# Fitting a nanobody to a response regulator receiver protein

A methionine sits just beyond a helix, between a glutamate and a proline, on a response regulator receiver protein from Anaeromyxobacter. Together with a neighboring strand and the proline-rich N-terminus, it forms the target site for this nanobody (VHH).

Target sequence: MQTAPPPPSVLLLAHPTPASEDLFADLARREDLCLLRVATAAAANRTIDEMPVALVVTCPEVPVAAVESVLSHLERARPGTPVLAVRPRQPPEPAGWGERGVAVLRLPLLAGVLSRSIDVVLGMKRLG

Starting nanobody: QVQLQESGGGLVQPGGSLRLSCAASGFTFSKSFMSWVRQAPGEGREWVSSISGSGTYKFYAKSVKGRFTIARDNVKNTLYLLMDSLKSDDTAVYYCAKNSPGTKGDYDSWGQGTQVTVSS

The two are predicted to dock like this:
Amino acid sequence: MQTAPPPPSVLLLAHPTPASEDLFADLARREDLCLLRVATAAAANRTIDEMPVALVVTCPEVPVAAVESVLSHLERARPGTPVLAVRPRQPPEPAGWGERGVAVLRLPLLAGVLSRSIDVVLGMKRLG
Amino acid sequence: QVQLQESGGGLVQPGGSLRLSCAASGFTFSKSFMSWVRQAPGEGREWVSSISGSGTYKFYAKSVKGRFTIARDNVKNTLYLLMDSLKSDDTAVYYCAKNSPGTKGDYDSWGQGTQVTVSS
Repeated sequence: MQTAPPPPSVLLLAHPTPASEDLFADLARREDLCLLRVATAAAANRTIDEMPVALVVTCPEVPVAAVESVLSHLERARPGTPVLAVRPRQPPEPAGWGERGVAVLRLPLLAGVLSRSIDVVLGMKRLG
Repeated sequence: QVQLQESGGGLVQPGGSLRLSCAASGFTFSKSFMSWVRQAPGEGREWVSSISGSGTYKFYAKSVKGRFTIARDNVKNTLYLLMDSLKSDDTAVYYCAKNSPGTKGDYDSWGQGTQVTVSS
């Protein structure tokens, strides 16, 4: 359902792989989100500078250094912006991500878990 | 102070085209996320389209995608909505709106609106 204001923008930092396409397929169909996809931390940081970004989601194949670059940028430019990092079981992420606003989802994910986690982070109402 | 002034509305036949303009002043237009929002008689306001400060990212409601085009001219501080293949359901007052900076993107300033009427 479309409403005013604009739907919240979700920025996906993901390398364009078949696995990342499958992971986000249901999100791409949602009409209650503005979904943006970028492949690099630099592109993510440019997007954050020029529009409201309600949430950043990072795919598992994205290096920690790229996630760190985006976190540092958000802390300077848009403090309080949540990040949802989809991560492999190993290796662990650097210490302190929780204090920096990063929620971590571990692979493997059951169907719908990413979409529901986004709803929770954004405080969106659920049907039923 | 922020000012937004829409123009270009009017009466048009189904299948016709219109170009709306919004002259903006009082803020850094080129760094601002901007939106078009419409309100049909007896209905709430409906988000139509949005554009990033540089114009790189454009977003459309499903009801208008493929028919409407949002654009901006950051030299003239003007926002545009190019409307093609108009239908009676597109009849509404169209508002130019500035979105606030930050993560929520709420509307913080509005124009006075321009009427678009599509009559068969």

All structures here are model-generated, and their binding effects are predicted rather than measured. Numbering runs sequentially along each chain, not by an antibody scheme. Each mutant is built from the running best and compared with it.

## 1. F33Y

What happens when F33Y adds a hydroxyl to a CDR1 ring?

Prediction: The mutation is predicted to stabilize the complex, and this mutant becomes the running best. Tyrosine rests against target M51 and P52 just as phenylalanine does, while binder T103 loses touch with target V53. These contacts do not explain the gain.

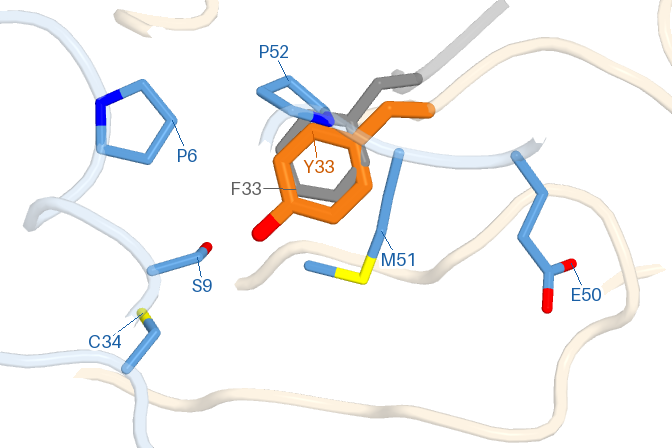
F33Y, with the old side chain gray, the new one orange, and target residues including M51 and P52 blue. These views use one predicted model apiece and draw its polar contacts as dashes; the discussion ignores those that don't recur across predictions.

## 2. Y33T

How does Y33T, a small branched residue in the same place, compare?

Prediction: Computed affinity falls, so Y33 stays. Threonine reaches target P52 but not M51, and binder S52 and S54 lose contacts with target E50. An aromatic ring seems necessary to span the methionine and proline together.

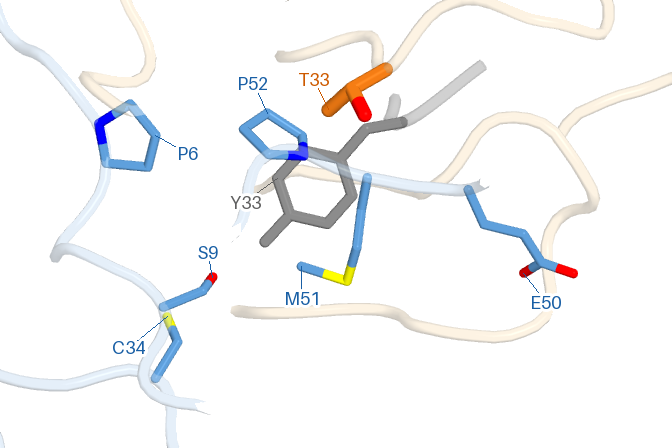
Y33T beside target E50, M51 and P52.

## 3. S35M

What does S35M, a longer and more hydrophobic CDR1 side chain, do?

Prediction: It is predicted to destabilize the complex and is dropped. Methionine presses against target P6, which serine only grazes, and binder R45 gains a backbone hydrogen bond with target A4. However, binder Y107 and W110 lose their packing on target P5 and T3, respectively. The added bulk may shift the target's N-terminus.

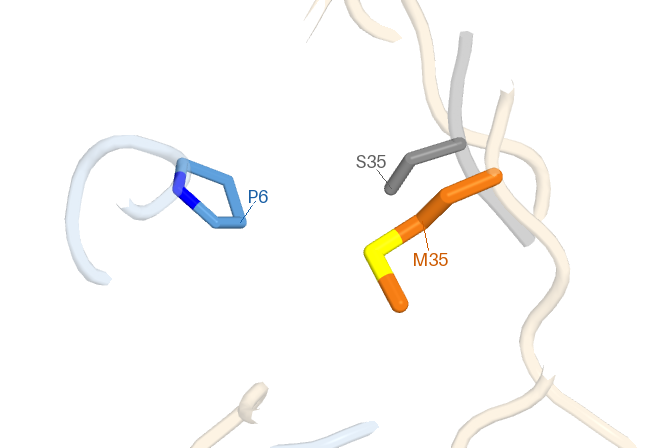
S35M beside target P6.

## 4. G105S

What follows when G105S gives a CDR3 glycine a side chain?

Prediction: Modelled affinity rises, and S105 joins the running best. Glycine skims target P6 and P52, whereas serine settles against P6. That packing, or a less flexible loop, may account for the gain.

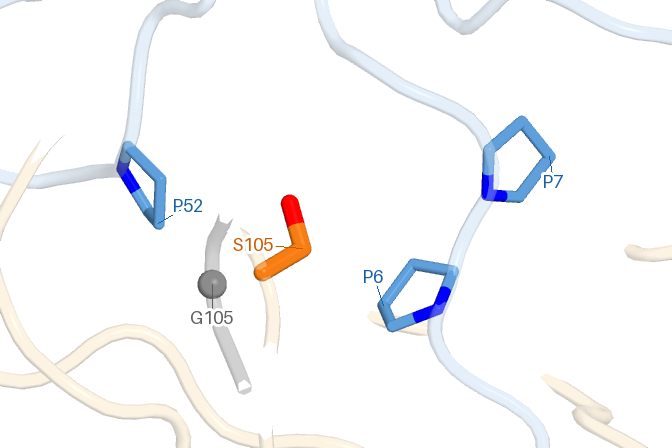
G105S with target P6, P7 and P52.

## 5. S105K

And if S105K makes that side chain long and positively charged?

Prediction: The expected affinity falls, leaving serine in place. Lysine gives up target P6 and finds no steady partner. Nearby, binder D106 gains target P5 while binder T103 loses target T81. A short side chain apparently fits this spot better.

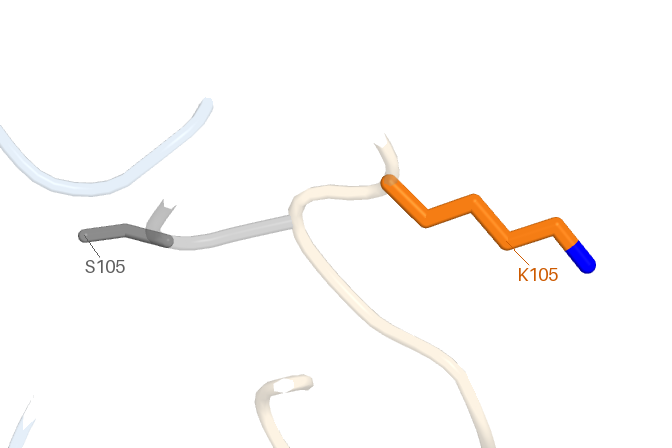
S105K, with the old binder laid onto the new pose and no target residue near enough to draw.

## 6. F59Y

How does F59Y, a hydroxyl on a CDR2 ring, affect the complex?

Prediction: Computed affinity falls sharply, and F59 is retained. Phenylalanine lies against target C34, L36 and M51, but the mutant cannot be placed reliably, so its contacts are unknown. One possible cause is the cost of burying a hydroxyl in a nonpolar patch.

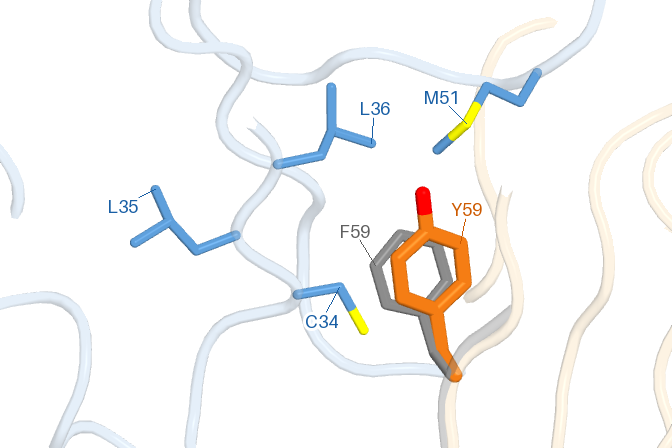
The F59Y mutant laid onto the earlier pose, near target C34, L36 and M51.

## 7. K104F

What comes of K104F, which exchanges a CDR3 charge for an aromatic ring?

Prediction: This is predicted to destabilize the complex greatly, so K104 remains. Lysine only brushes target P52, and the mutant yields no dependable binding arrangement. So faint a contact leaves the large loss unexplained.

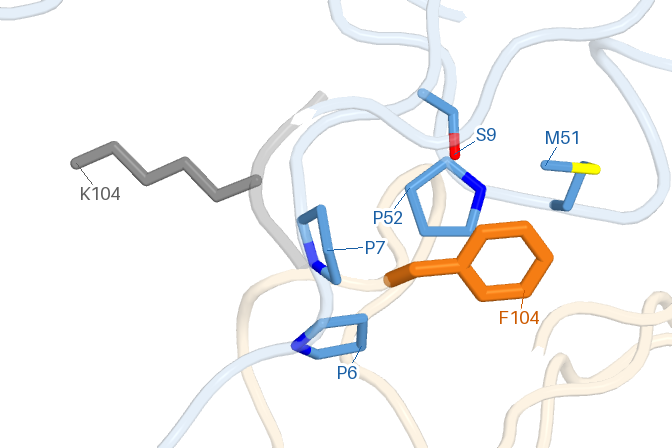
The K104F mutant overlaid on the earlier pose, near target S9, M51 and P52.

## 8. Y57M and S105G

What happens with Y57M in CDR2 and S105G in CDR3 together?

Prediction: Modelled affinity falls steeply, and neither mutation is kept. Methionine preserves tyrosine's packing on target L36, T47 and M51 but lacks its hydrogen bond to T47. Glycine loosens the contact with target P6, reversing an earlier gain, and binder W47 and S52 also lose some packing. Both mutations may contribute.

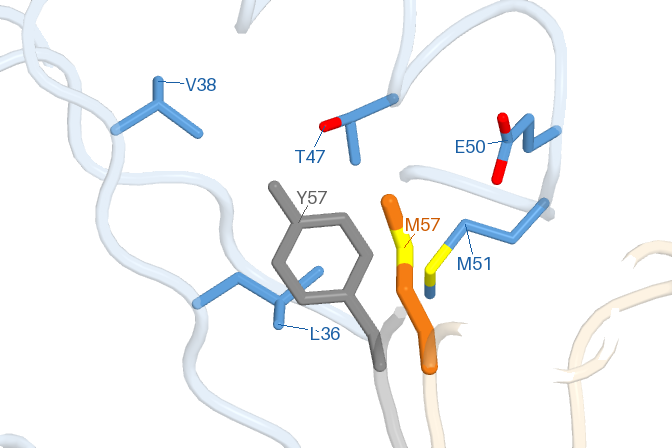
Y57M among target L36, T47 and M51.

## 9. G55D and Y57R

How does CDR2 respond to the opposite charges of G55D and Y57R?

Prediction: The pair is predicted to destabilize the complex and is set aside. Glycine lies at the edge of target E50, and aspartate makes no lasting contact. Arginine keeps target L36 and M51 but loses T47, while binder S52, G53 and S54 lose contacts with E50. Neither mutation can be blamed alone.

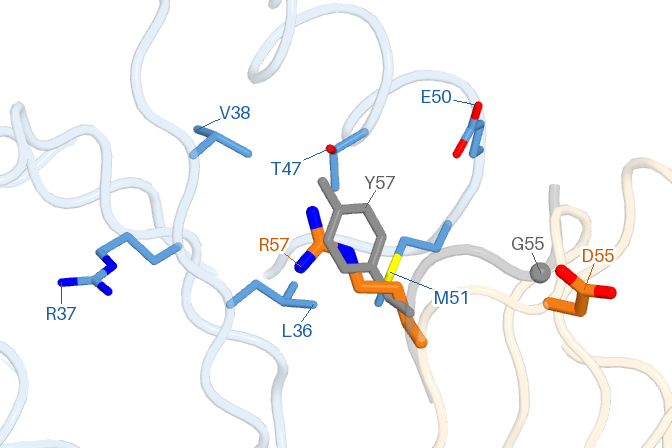
G55D and Y57R near target L36, T47, E50 and M51.

## 10. F59L

What if F59L replaces the CDR2 ring with a smaller hydrophobic group?

Prediction: Computed affinity falls, and phenylalanine stays. Leucine touches target C34 and M51 but misses L36. Despite new packing elsewhere, binder G53 and S54 lose backbone hydrogen bonds to target E50. Taken with F59Y, this suggests the patch prefers a side chain both broad and nonpolar.

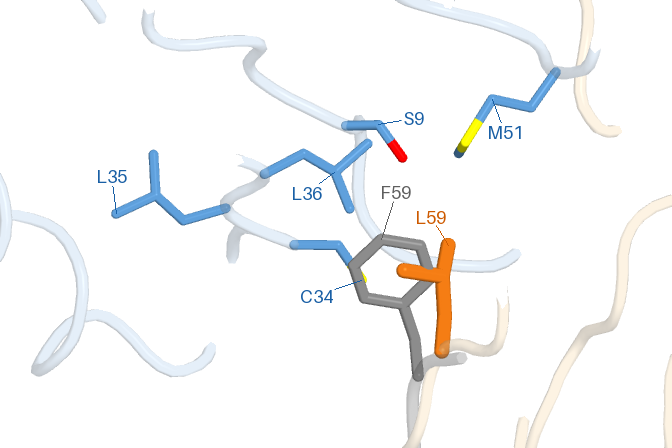
F59L with target C34, L36 and M51.

## 11. Y107H

What is the effect of Y107H, a smaller, more polar ring in CDR3?

Prediction: A large fall in predicted affinity keeps Y107 in the running best. Tyrosine lies along target T3 through P6 and hydrogen bonds to the backbone of A4, whereas the mutant has no trustworthy placement. Histidine may lack the reach to do both jobs.

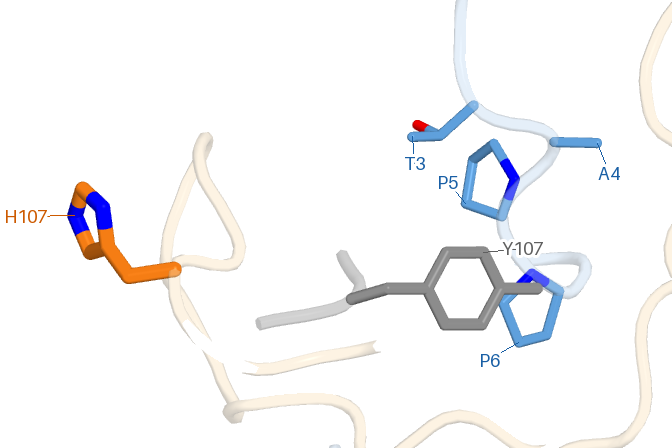
The Y107H mutant superimposed on the earlier pose, beside target T3, A4, P5 and P6.

## 12. T56S and N99L

How do T56S in CDR2 and N99L in CDR3 fare together?

Prediction: They are predicted to stabilize the complex, and both carry forward. Binder position 56 hardly meets target E50 either way. Asparagine only grazes target P6, while leucine packs against P52. Binder Y33, Y57 and K104 gain target P6, E50 and A54, respectively, although binder S52 and G53 lose contacts. Leucine plausibly suits the nonpolar proline ring, but neither mutation is tested alone.

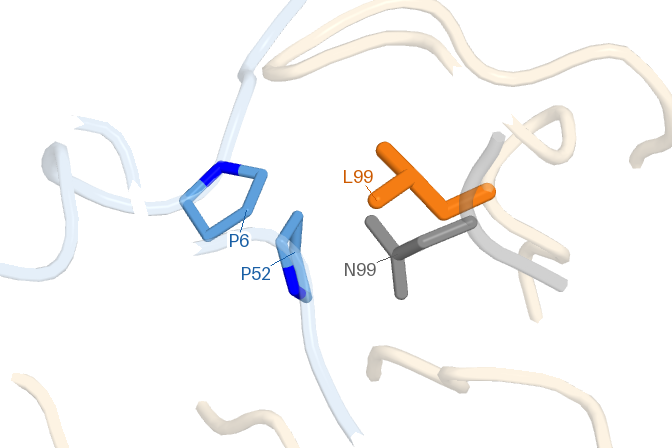
N99L beside target P6 and P52.

## 13. K104E

What does reversing a CDR3 charge with K104E do?

Prediction: Modelled affinity falls, so the running best is unchanged. Glutamate trades lysine's contact with target A54 for P8, P52 and a hydrogen bond to the S9 backbone. Meanwhile, binder Y33 loses target P6 and binder S105 loses target P5. Those losses, or partial burial of the carboxylate, may outweigh the new contacts.

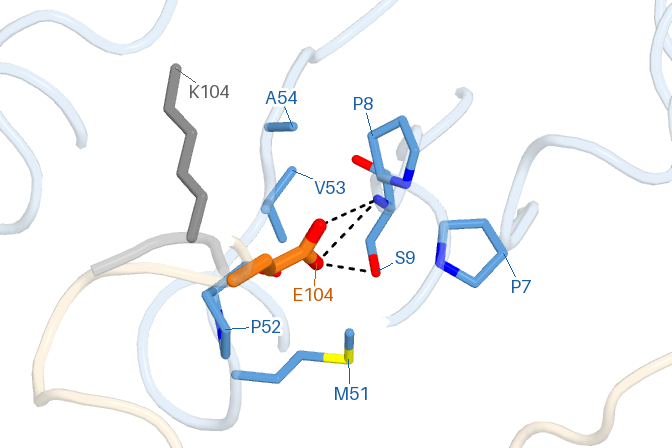
K104E among target P8, S9, P52 and A54.

## 14. T103S

What happens when T103S removes a methyl group from CDR3?

Prediction: Computed affinity holds about level, and T103 is kept. Both residues make only glancing contact with target P52, so the methyl probably contributes little.

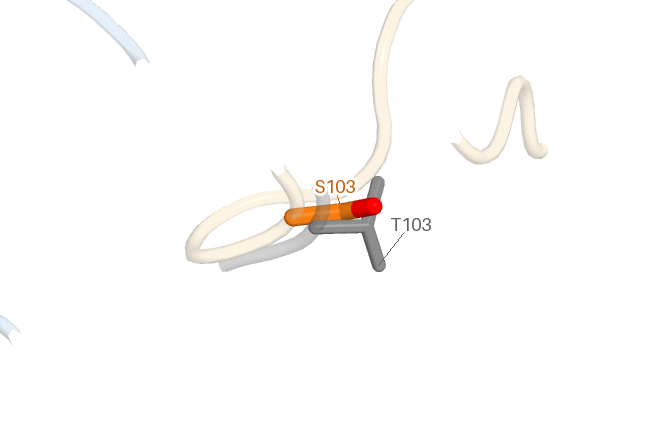
T103S, with no target residue close enough to show.

## 15. K104T

How does K104T, a short, neutral replacement in CDR3, compare?

Prediction: The expected affinity rises, making this mutant the running best. Threonine keeps target A54 and adds P52. Binder L99 also gains target P6, though binder W47 and S105 lose target C34 and P5, respectively. A compact, uncharged residue may fit here more easily than lysine, glutamate or bulky phenylalanine.

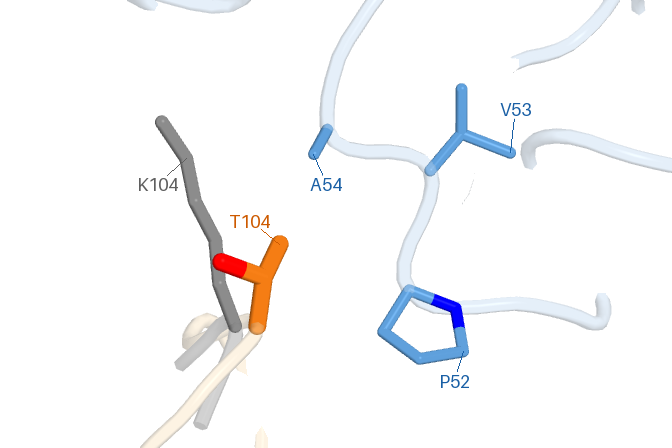
K104T beside target P52, V53 and A54.

## What this target wants

The overall best design carries F33Y, T56S, N99L, K104T and G105S. Its predicted affinity is far above that of the start, and its interface is modelled with confidence.

Final nanobody: QVQLQESGGGLVQPGGSLRLSCAASGFTFSKSYMSWVRQAPGEGREWVSSISGSGSYKFYAKSVKGRFTIARDNVKNTLYLLMDSLKSDDTAVYYCAKLSPGTTSDYDSWGQGTQVTVSS

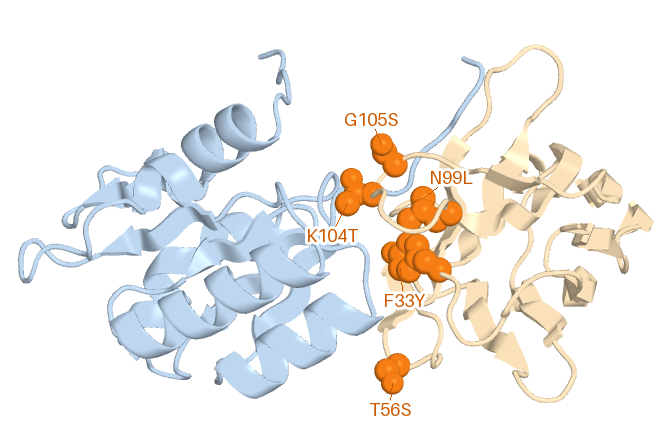
The final complex, with the target pale blue, the binder pale orange, and side chains that differ from the start as orange spheres.

The predictions favor aromatic binder residues around target M51: tyrosine at 33 reaching across to P52, phenylalanine at 59 covering C34 and L36, and probably tyrosine at 57 hydrogen bonding to T47. Binder W47 and Y107 line the target's N-terminal prolines, and leucine at 99, introduced alongside S56, bridges target P6 and P52. Small neutral side chains suit CDR3, with threonine at 104 and serine at 105. Binder S54 hydrogen bonds to target E50 and binder K62 forms a salt bridge with target E31, though neither they nor W47 are tested by mutation.

The predictions disfavor shrinking the binder's rings at 33, 59 or 107, adding a hydroxyl at 59, placing bulky hydrophobic residues at 35 or 104, and putting charged side chains at 104 or lysine at 105.